# Learning What a PqqD Family Protein Asks of a Minibinder

Target, a PqqD family protein from Anaerovibrio: MLKPKNIFDLAYARNPAISWRQDEEGLVELTVENKGFFNRLVQKVFNRPAISYIKLDAIGSLVWLQLGQKDDVLSISEAVKEKFGQEAEPLLQRLGQFFNIMEQHQLIIRK

Starting binder, a minibinder of 67 residues: EEEIEVKIIAIFFNGDKVEIVTFTKKISAKDREAIERLRRRARRLFRRAYKTKNRKEAEEALKELDQ

The predicted pose of the binder on its target:
């Protein structure tokens, strides 16, 4: 795959294996469970049974929620700017970092 | 008696960066109540740290989970 010149050329989807919920303030918490029975047989790669709870702030939560409706980064960025205004800036740089972190942790999948 | 790693990870927009803070604790797999207590406390601490938008305070809040 050719590397895009601009993050706005990219699209992502949620990893469907990720469970998630919103707390009473609407912030998203993701749950990643490393299932114990199958994974215990691969312990020599230090892949111990684990569960991760990933907490997103207001901007990250909006991005996650938008991924349920759209997949292109440009449209998601427009939603972030609309809701947060100047607080979203610097938007391009920070969204790029956010999507990279989420992809590295396999929470989202590049299309 | 098996232990699992419970990781609390906070991802937040702070200044010109996105920050990630991780806390890890080993808890007995049988002690589901301890895991849920950790989750509830982490949610409260993260909300406090998120309101300050300060990486140092977020890290300190998550260190309270070690208490």
């Amino acid at each position: 795959m050719l590397k895009p010149k601009n993050i706005f050329d990219l699209a992502y989807a949620r990893n469907p294996a990720i469970s998630w919920r919103q707390d009473e303030e609407g912030l998203v918490e993701l749950t990643v469970e490393n299932k114990g029975f199958f994974n215990r047989l691969v312990q020599k790669v230090f892949n111990r049974p684990a569960i991760s709870y990933i907490k997103l702030d207001a901007i990250g939560s909006l991005v996650w929620l938008q991924l349920g409706q759209k997949d292109d980064v440009l449209s998601i960025s427009e939603a972030v700017k609309e809701k947060f205004g100047q607080e979203a800036e610097p938007l391009l740089q920070r969204l790029g970092q956010f999507f990279n972190i989420m992809e590295q942790h396999q929470l989202i999948i590049r299309k | 008696e098996e232990e699992i790693e419970v990781k609390i990870i906070a991802i937040f927009f702070n200044g010109d960066k996105v920050e990630i803070v991780t806390f890890t604790k080993k808890i007995s797999a049988k002690d589901r109540e301890a895991i849920e207590r950790l989750r509830r406390r982490a949610r409260r601490l993260f909300r406090r740290a998120y309101k300050t938008k300060n990486r140092k305070e977020a890290e300190e809040a998550l260190k309270e989970l070690d208490q």

Structures and outcomes alike are computed, not measured: each effect comes from comparing how a structure prediction model scores the interface before and after a change.

## Strand 2 and helix 1

Ile20 sits on the binder's second strand, where it only grazes the target's Ile101 and His105. Is the I20L variant predicted to bind the target worse? Yes, worse, so the starting design remains the parent. Leu20 actually settles more firmly against His105 of the target, while the binder's Arg47, away on the helix, loses its salt bridge with the target's Asp23. The two side chains are equally greasy and equal in size, and the contacts don't really explain the drop.

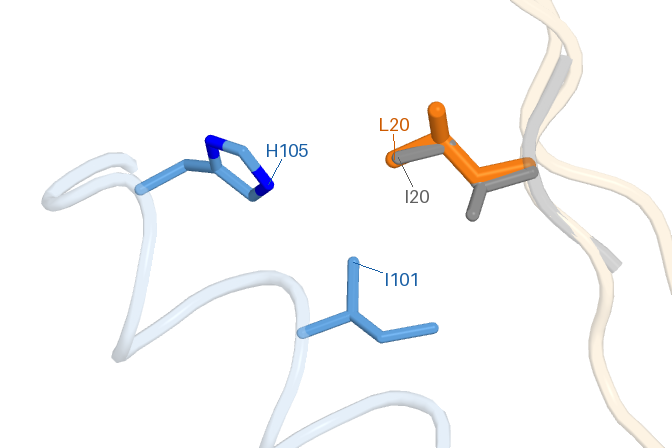
Close-up of I20L, with the old side chain in gray, the new one in orange, and the target's Ile101 and His105 in blue. Here and below, any dashes link polar atoms that lie close in one sampled model; some don't hold up in repeat predictions, and the text doesn't count them.

Tyr50 lies on the binder's helix and packs against the target's Leu27 and Asp57. Is complex formation with the target predicted to be favoured or disfavoured by Y50H? Neither; formation is unaffected, and the parent is kept. His50 gives up Leu27 but still rests on Asp57. The smaller ring apparently keeps enough of the contact, which suggests that the touch on Leu27 carries little weight by itself.

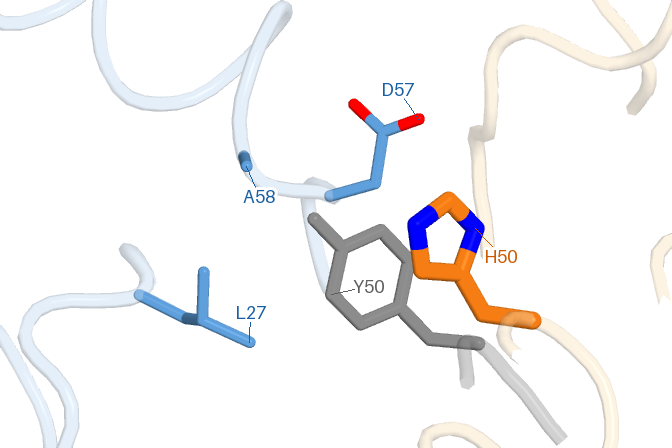
Close-up of Y50H beside the target's Leu27, Asp57 and Ala58.

## The end of strand 1

Phe13, near the end of the binder's first strand, packs on the target's Ile59, Arg94 and Phe98, while its backbone hydrogen-bonds to Asp57. What is F13Y predicted to do to binding? It weakens binding, so the mutation is dropped. Every one of those contacts survives in the mutant, so the contact list alone can't account for the loss. A plausible reason is that tyrosine's added hydroxyl is poorly suited to a spot lined by greasy Ile59 and Phe98.

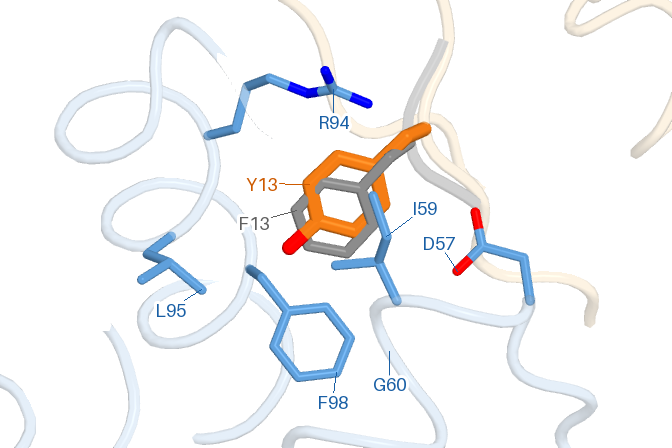
Close-up of F13Y, with the target's Asp57, Ile59, Gly60, Arg94, Leu95 and Phe98.

The next mutant, I11Y/F13W/F46K, alters three greasy residues. In the parent, Ile11 on strand 1 packs on the target's Ile54, Leu56 and Phe98, Phe13 fills the place just described, and Phe46 on the helix lies against the target's Lys55. Sort the triple mutant into one of three predicted bins: stronger binder, weaker binder, or no change. Weaker binder, by a wide margin; the parent stands. The model can't place this complex with confidence, so its new contacts can't be read. Lys46 would bring a positive charge towards the positive Lys55, which may hurt, but the blame can't be divided among the three.

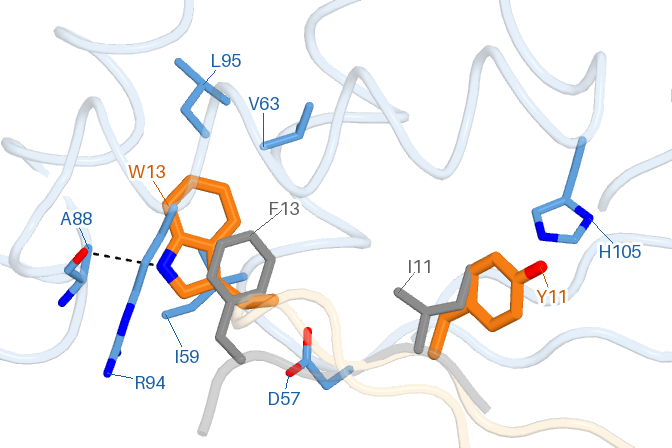
Close-up of I11Y and F13W, with target residues including Asp57, Ile59, Arg94 and Leu95.

If F13G were made, removing the side chain of Phe13 altogether, would predicted binding to the target suffer? Yes, binding would suffer badly, and the parent is retained. The backbone bond to the target's Asp57 persists, but the packing on Ile59, Arg94 and Phe98 disappears. Nearby, the binder's Gly15 and Asp16 also lose their backbone bonds to Arg94 and Gln93. With this single mutation the inference is fairly direct: the bulk of the phenyl ring matters, and the backbone bond can't replace it.

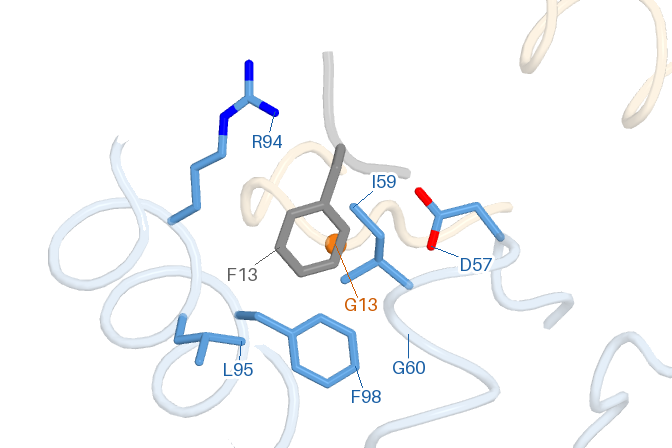
Close-up of F13G, with the target's Asp57, Ile59, Gly60, Arg94, Leu95 and Phe98.

F13E/G15Q/R39Y puts an acid at position 13, changes the glycine in the loop after strand 1, and swaps a helix arginine that forms a salt bridge with the target's Glu29 and packs on its Tyr53. Would this mutant be a predicted gain or a loss for binding to the target? A loss, and a large one; the parent is unchanged. Glu13 does form a salt bridge with Arg94, but it sits near the negative Asp57 and no longer packs on Phe98. Gln15 loses the glycine's backbone bond to Arg94, while Tyr39 keeps Tyr53 and exchanges its salt bridge for a hydrogen bond to Glu29. Charge repulsion from Asp57 may contribute, though the three mutations can't be separated.

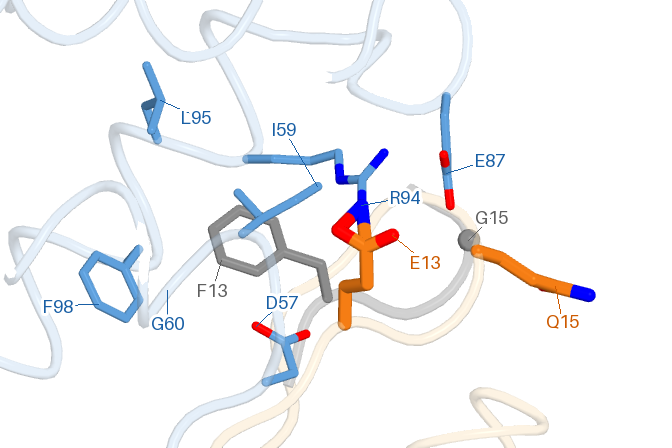
Close-up of F13E and G15Q, with target residues including Asp57, Glu87, Arg94 and Phe98.

## Across the strands and the helix

A10H/K17E/V18Q changes one residue of strand 1 and two of strand 2. Val18 is the main contact here, packing on the target's Arg94, Gln97, Phe98 and Ile101, whereas Ala10 and Lys17 do little more than graze the target. Is the mutant predicted to bind the target worse? Yes, far worse, so none of the three is carried forward. His10 now packs on Lys55 and Leu56, and Glu17 hydrogen-bonds to His105, but Gln18 makes no lasting contact and the whole binder shifts. Polar glutamine is probably a poor replacement for valine against Phe98 and Ile101, though this mutant doesn't isolate it.

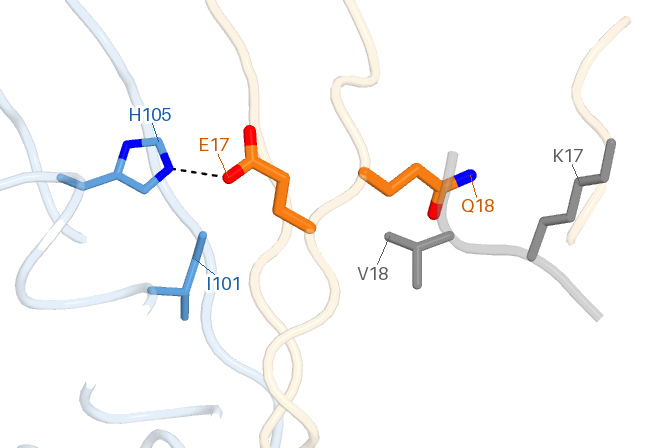
Close-up of K17E and V18Q near the target's Ile101 and His105, with the old binder laid onto the new pose.

K7Y/F13L/R43Y touches strand 1 twice and the helix once. Lys7 packs on the target's Ser52 and pairs through its backbone with Ile51 and Tyr53; Arg43 makes a salt bridge with Glu29. Is complex formation predicted to be favoured or disfavoured? Neither; it comes out about even, and the parent stays in place. Leu13 still packs on Ile59 and Phe98 and keeps the backbone bond to Asp57. Tyr7 preserves the strand pairing and adds Ala50, while Tyr43 trades its salt bridge for packing on Lys55. Leucine is smaller than phenylalanine but just as greasy, which may be why this set is tolerated.

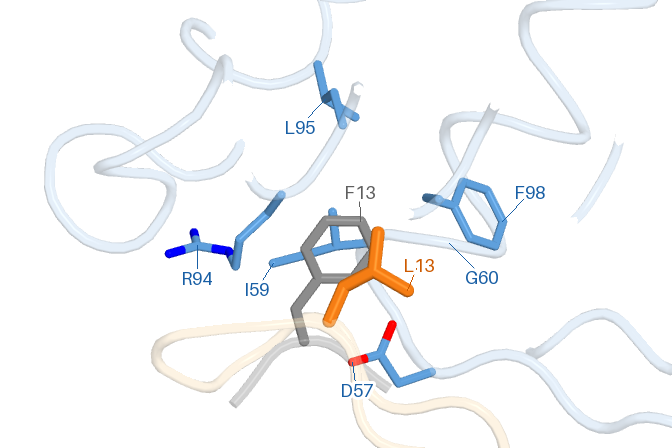
Close-up of F13L, with the target's Asp57, Ile59, Gly60, Arg94, Leu95 and Phe98.

V18Q/R43Y/F46E combines the strand 2 valine with two helix positions. What is it predicted to do to binding? It weakens binding greatly, and the parent holds its place. Gln18 again finds no stable partner on the target, and Glu46 hardly meets Lys55, where Phe46 had packed. Tyr43 does pack on Asp23, Glu29 and Lys55, and the same mutation was part of the previous, neutral mutant. Suspicion therefore falls on the other two, both of which put polar groups where greasy ones had packed, but nothing here tells them apart.

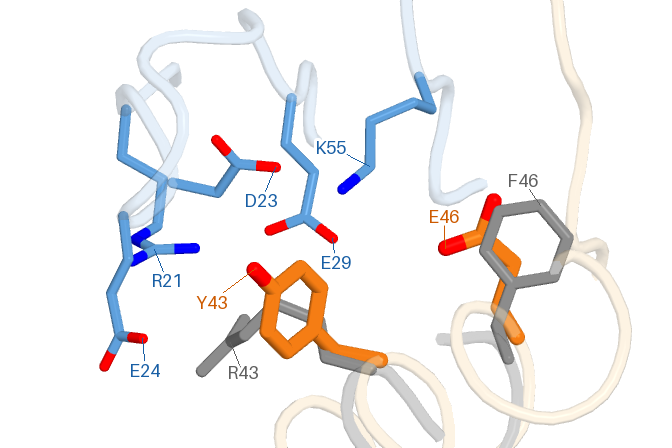
Close-up of R43Y and F46E near the target's Arg21, Asp23, Glu24, Glu29 and Lys55, with the old binder laid onto the new pose.

## The outer strand, the helix and the loop

E5D/K7L/R47E reaches the outer part of strand 1 and the far side of the helix. Glu5 forms a salt bridge with the target's Arg48, and Arg47 forms salt bridges with Asp23 and Glu24. Sort this mutant into a predicted bin: stronger, weaker, or no change. No change, so the parent carries on. Asp5 keeps its charge and its salt bridge, and Leu7 keeps the backbone pairing and the packing on Ser52. Glu47 now faces Asp23 with like charge, yet no net cost appears; perhaps those helix salt bridges contribute little, or another change offsets them.

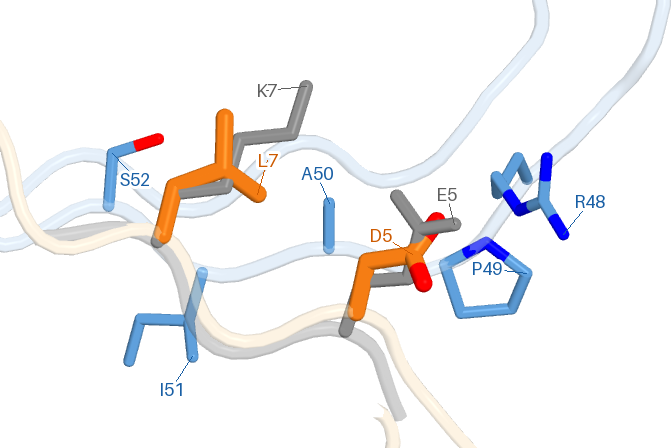
Close-up of E5D and K7L, with the target's Arg48, Pro49, Ala50, Ile51 and Ser52.

I8W/F13E/R43N enlarges a strand 1 residue that packs on the target's Tyr53, places an acid at position 13 and shortens Arg43. If it were made, would predicted binding suffer? Yes, severely, and the parent is not replaced. The binder shifts: Trp8 moves onto Lys55, Asn43 loses the salt bridge with Glu29, and Glu13 keeps only a salt bridge with Arg94, leaving Ile59 and Phe98. One new charge pair seems poor payment for that lost greasy packing, although Trp8 and Asn43 may share the blame.

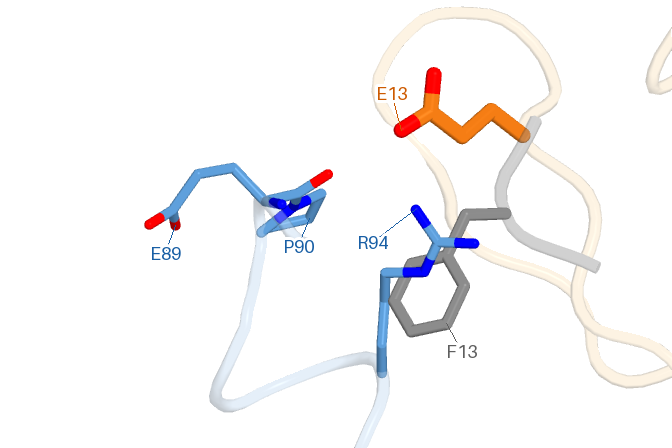
Close-up of F13E, with the target's Glu89, Pro90 and Arg94, and the old binder laid onto the new pose.

F12V/K26L/K53Q trims a strand 1 residue that packs on the target's Asp57, removes a strand 2 lysine lying close to the like-charged Arg48, and changes a lysine in the loop after the helix that forms a salt bridge with Glu87. Would it be a predicted gain or a loss? Neither one, and the parent remains. Val12 nearly loses Asp57, but Leu26 packs on Arg48, and Gln53 replaces its salt bridge with packing on Ile59 and a hydrogen bond to Arg94. These gains and losses may simply cancel.

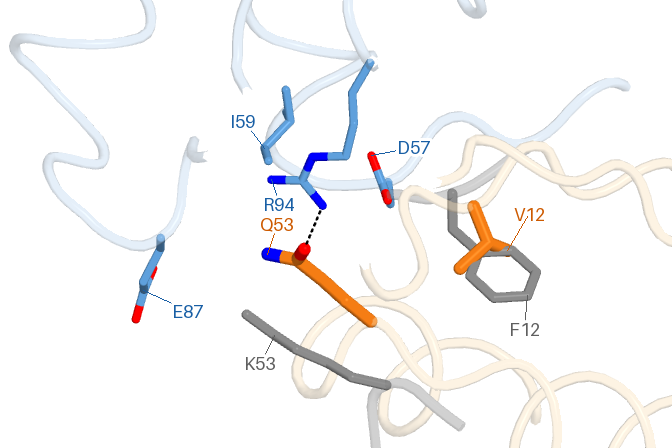
Close-up of F12V and K53Q, with the target's Asp57, Ile59, Glu87 and Arg94.

V6M/V18I/F46Y makes three mild-looking swaps. Val6 on strand 1 packs on the target's Ile51 and Tyr53; Val18 and Phe46 have the roles already described. Is the mutant predicted to bind the target worse? Yes, far worse, so the parent is kept. The complex has no trustworthy placement, and its contacts therefore offer no explanation. Ile18 is greasy but bulkier than valine, so a tight fit there is one possible cause among several.

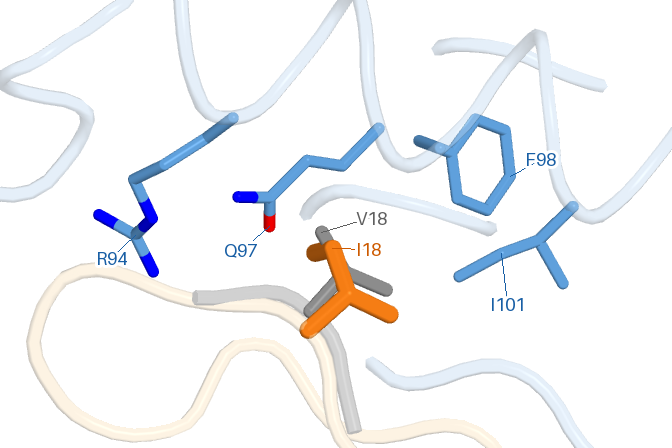
Close-up of V18I, with the target's Arg94, Gln97, Phe98 and Ile101.

Is complex formation predicted to be favoured or disfavoured by K7R alone? Neither; it is unaffected, and Lys7 stays in the parent. Arg7 retains the backbone pairing with the target's Ile51 and Tyr53 and the packing on Ser52. Since the charge and the contacts are both preserved, an even result is unsurprising.

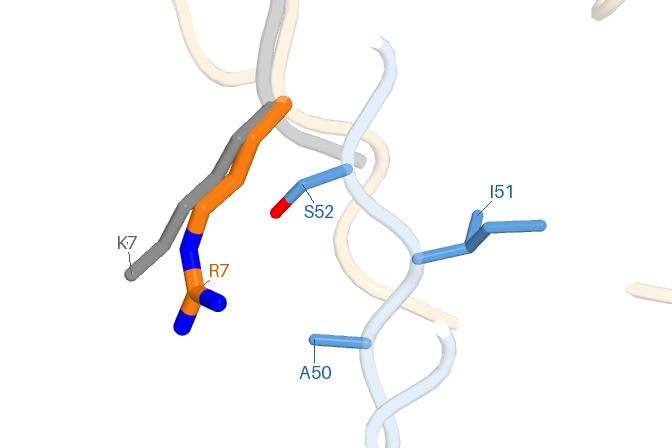
Close-up of K7R, with the target's Ala50, Ile51 and Ser52.

## The loop, the helix and the start of strand 1

What is K53R predicted to do to binding? It strengthens binding, and this mutant becomes the new parent. Arg53 keeps the salt bridge that Lys53 made with the target's Glu87 and also packs against that residue. Arginine's larger charged group may simply cover the acid better. The binder's Arg47 loses its salt bridge with Asp23, evidently without spoiling the result.

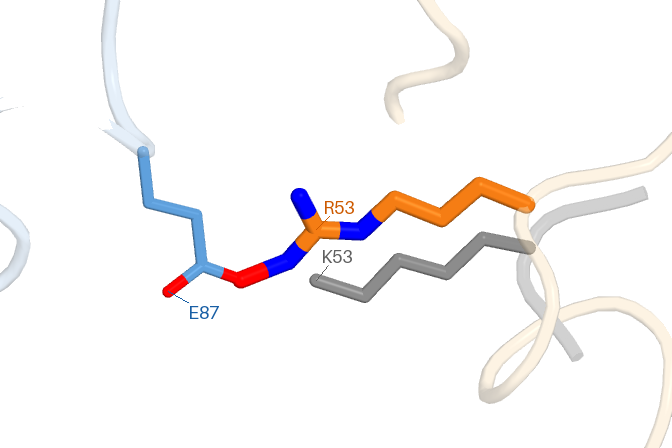
Close-up of K53R, with the target's Glu87.

In the new parent, Tyr50 packs on the target's Leu27, Leu56 and Asp57, and its side chain hydrogen-bonds to the backbone of Lys55. Sort Y50W into a predicted bin: stronger, weaker, or no change. No change, so Tyr50 stays. Trp50 loses the hydrogen bond but keeps the packing and extends it to Lys55. The larger aromatic surface may offset the missing bond.

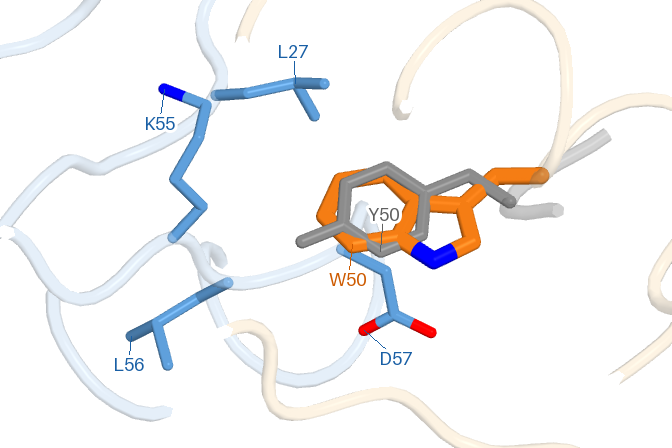
Close-up of Y50W, with the target's Leu27, Lys55, Leu56 and Asp57.

E3K/E5L/N14A changes three strand 1 residues. Glu3 and Asn14 only skim the target's Arg48 and Arg94, while Glu5 packs on Arg48 and Ala50 and pairs through its backbone with Pro49 and Ile51. If all three were made, would predicted binding suffer? No, binding would actually improve, and the mutant becomes the parent. Leu5 packs on Asn47 and Pro49, and its backbone pairs with Ala50 and Ile51. Lys3 has no lasting contact, and Ala14 still just skims Arg94. Greasy leucine against Pro49 is a likely contributor, but the three were not tested apart.

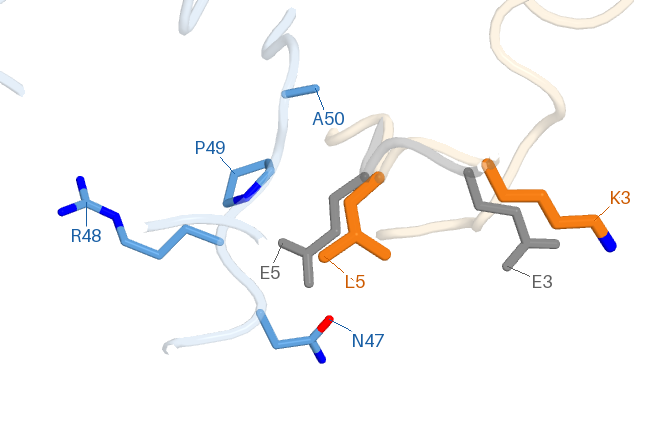
Close-up of E3K and E5L, with the target's Asn47, Arg48, Pro49 and Ala50.

That last mutant is the best design overall, predicted to bind far better than the start, and it differs by E3K, E5L, N14A and K53R: EEKILVKIIAIFFAGDKVEIVTFTKKISAKDREAIERLRRRARRLFRRAYKTRNRKEAEEALKELDQ

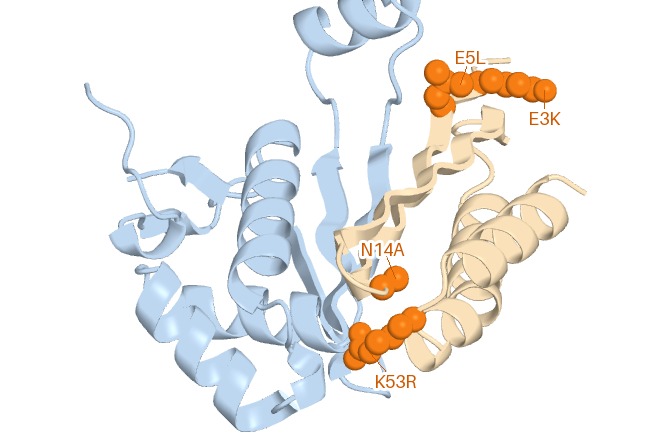
The whole final complex, with the target in pale blue, the binder in pale orange, and the side chains that differ from the start as orange spheres.

## What this target wants from a binder

The predictions favor a binder strand that pairs, backbone to backbone, with the target's stretch from Ala50 to Asp57, and greasy side chains that pack beside it. Position 13 is the clearest case. It wants a greasy side chain against Ile59 and Phe98: phenylalanine serves well, and leucine is tolerated in company. Glycine is badly unfavorable, tyrosine plainly so, and glutamate and tryptophan appear only in mutants that fare far worse.

Position 18 seems to want valine against Phe98 and Ile101. Glutamine and isoleucine both occur in far weaker mutants, but never alone, so that lesson is provisional. At position 20, isoleucine is preferred to leucine for reasons the contacts don't reveal. Changes at Ile11 and Phe46 came only within failing groups, so keeping both greasy is the cautious choice.

Position 53 favors a positive charge facing Glu87, with arginine predicted better than lysine. Position 5, near Pro49, appears to welcome leucine, although that gain is shared with the changes at 3 and 14. Positions 7 and 50 are forgiving: lysine, arginine, tyrosine and leucine all serve at 7, the last two seen only in company, and tyrosine, histidine and tryptophan at 50.

Above all, the predictions advise against placing an acid near Asp57 or polar groups where Phe98 and Ile101 want greasy ones. A new salt bridge, such as the one Glu13 makes with Arg94, does not appear to repay lost packing.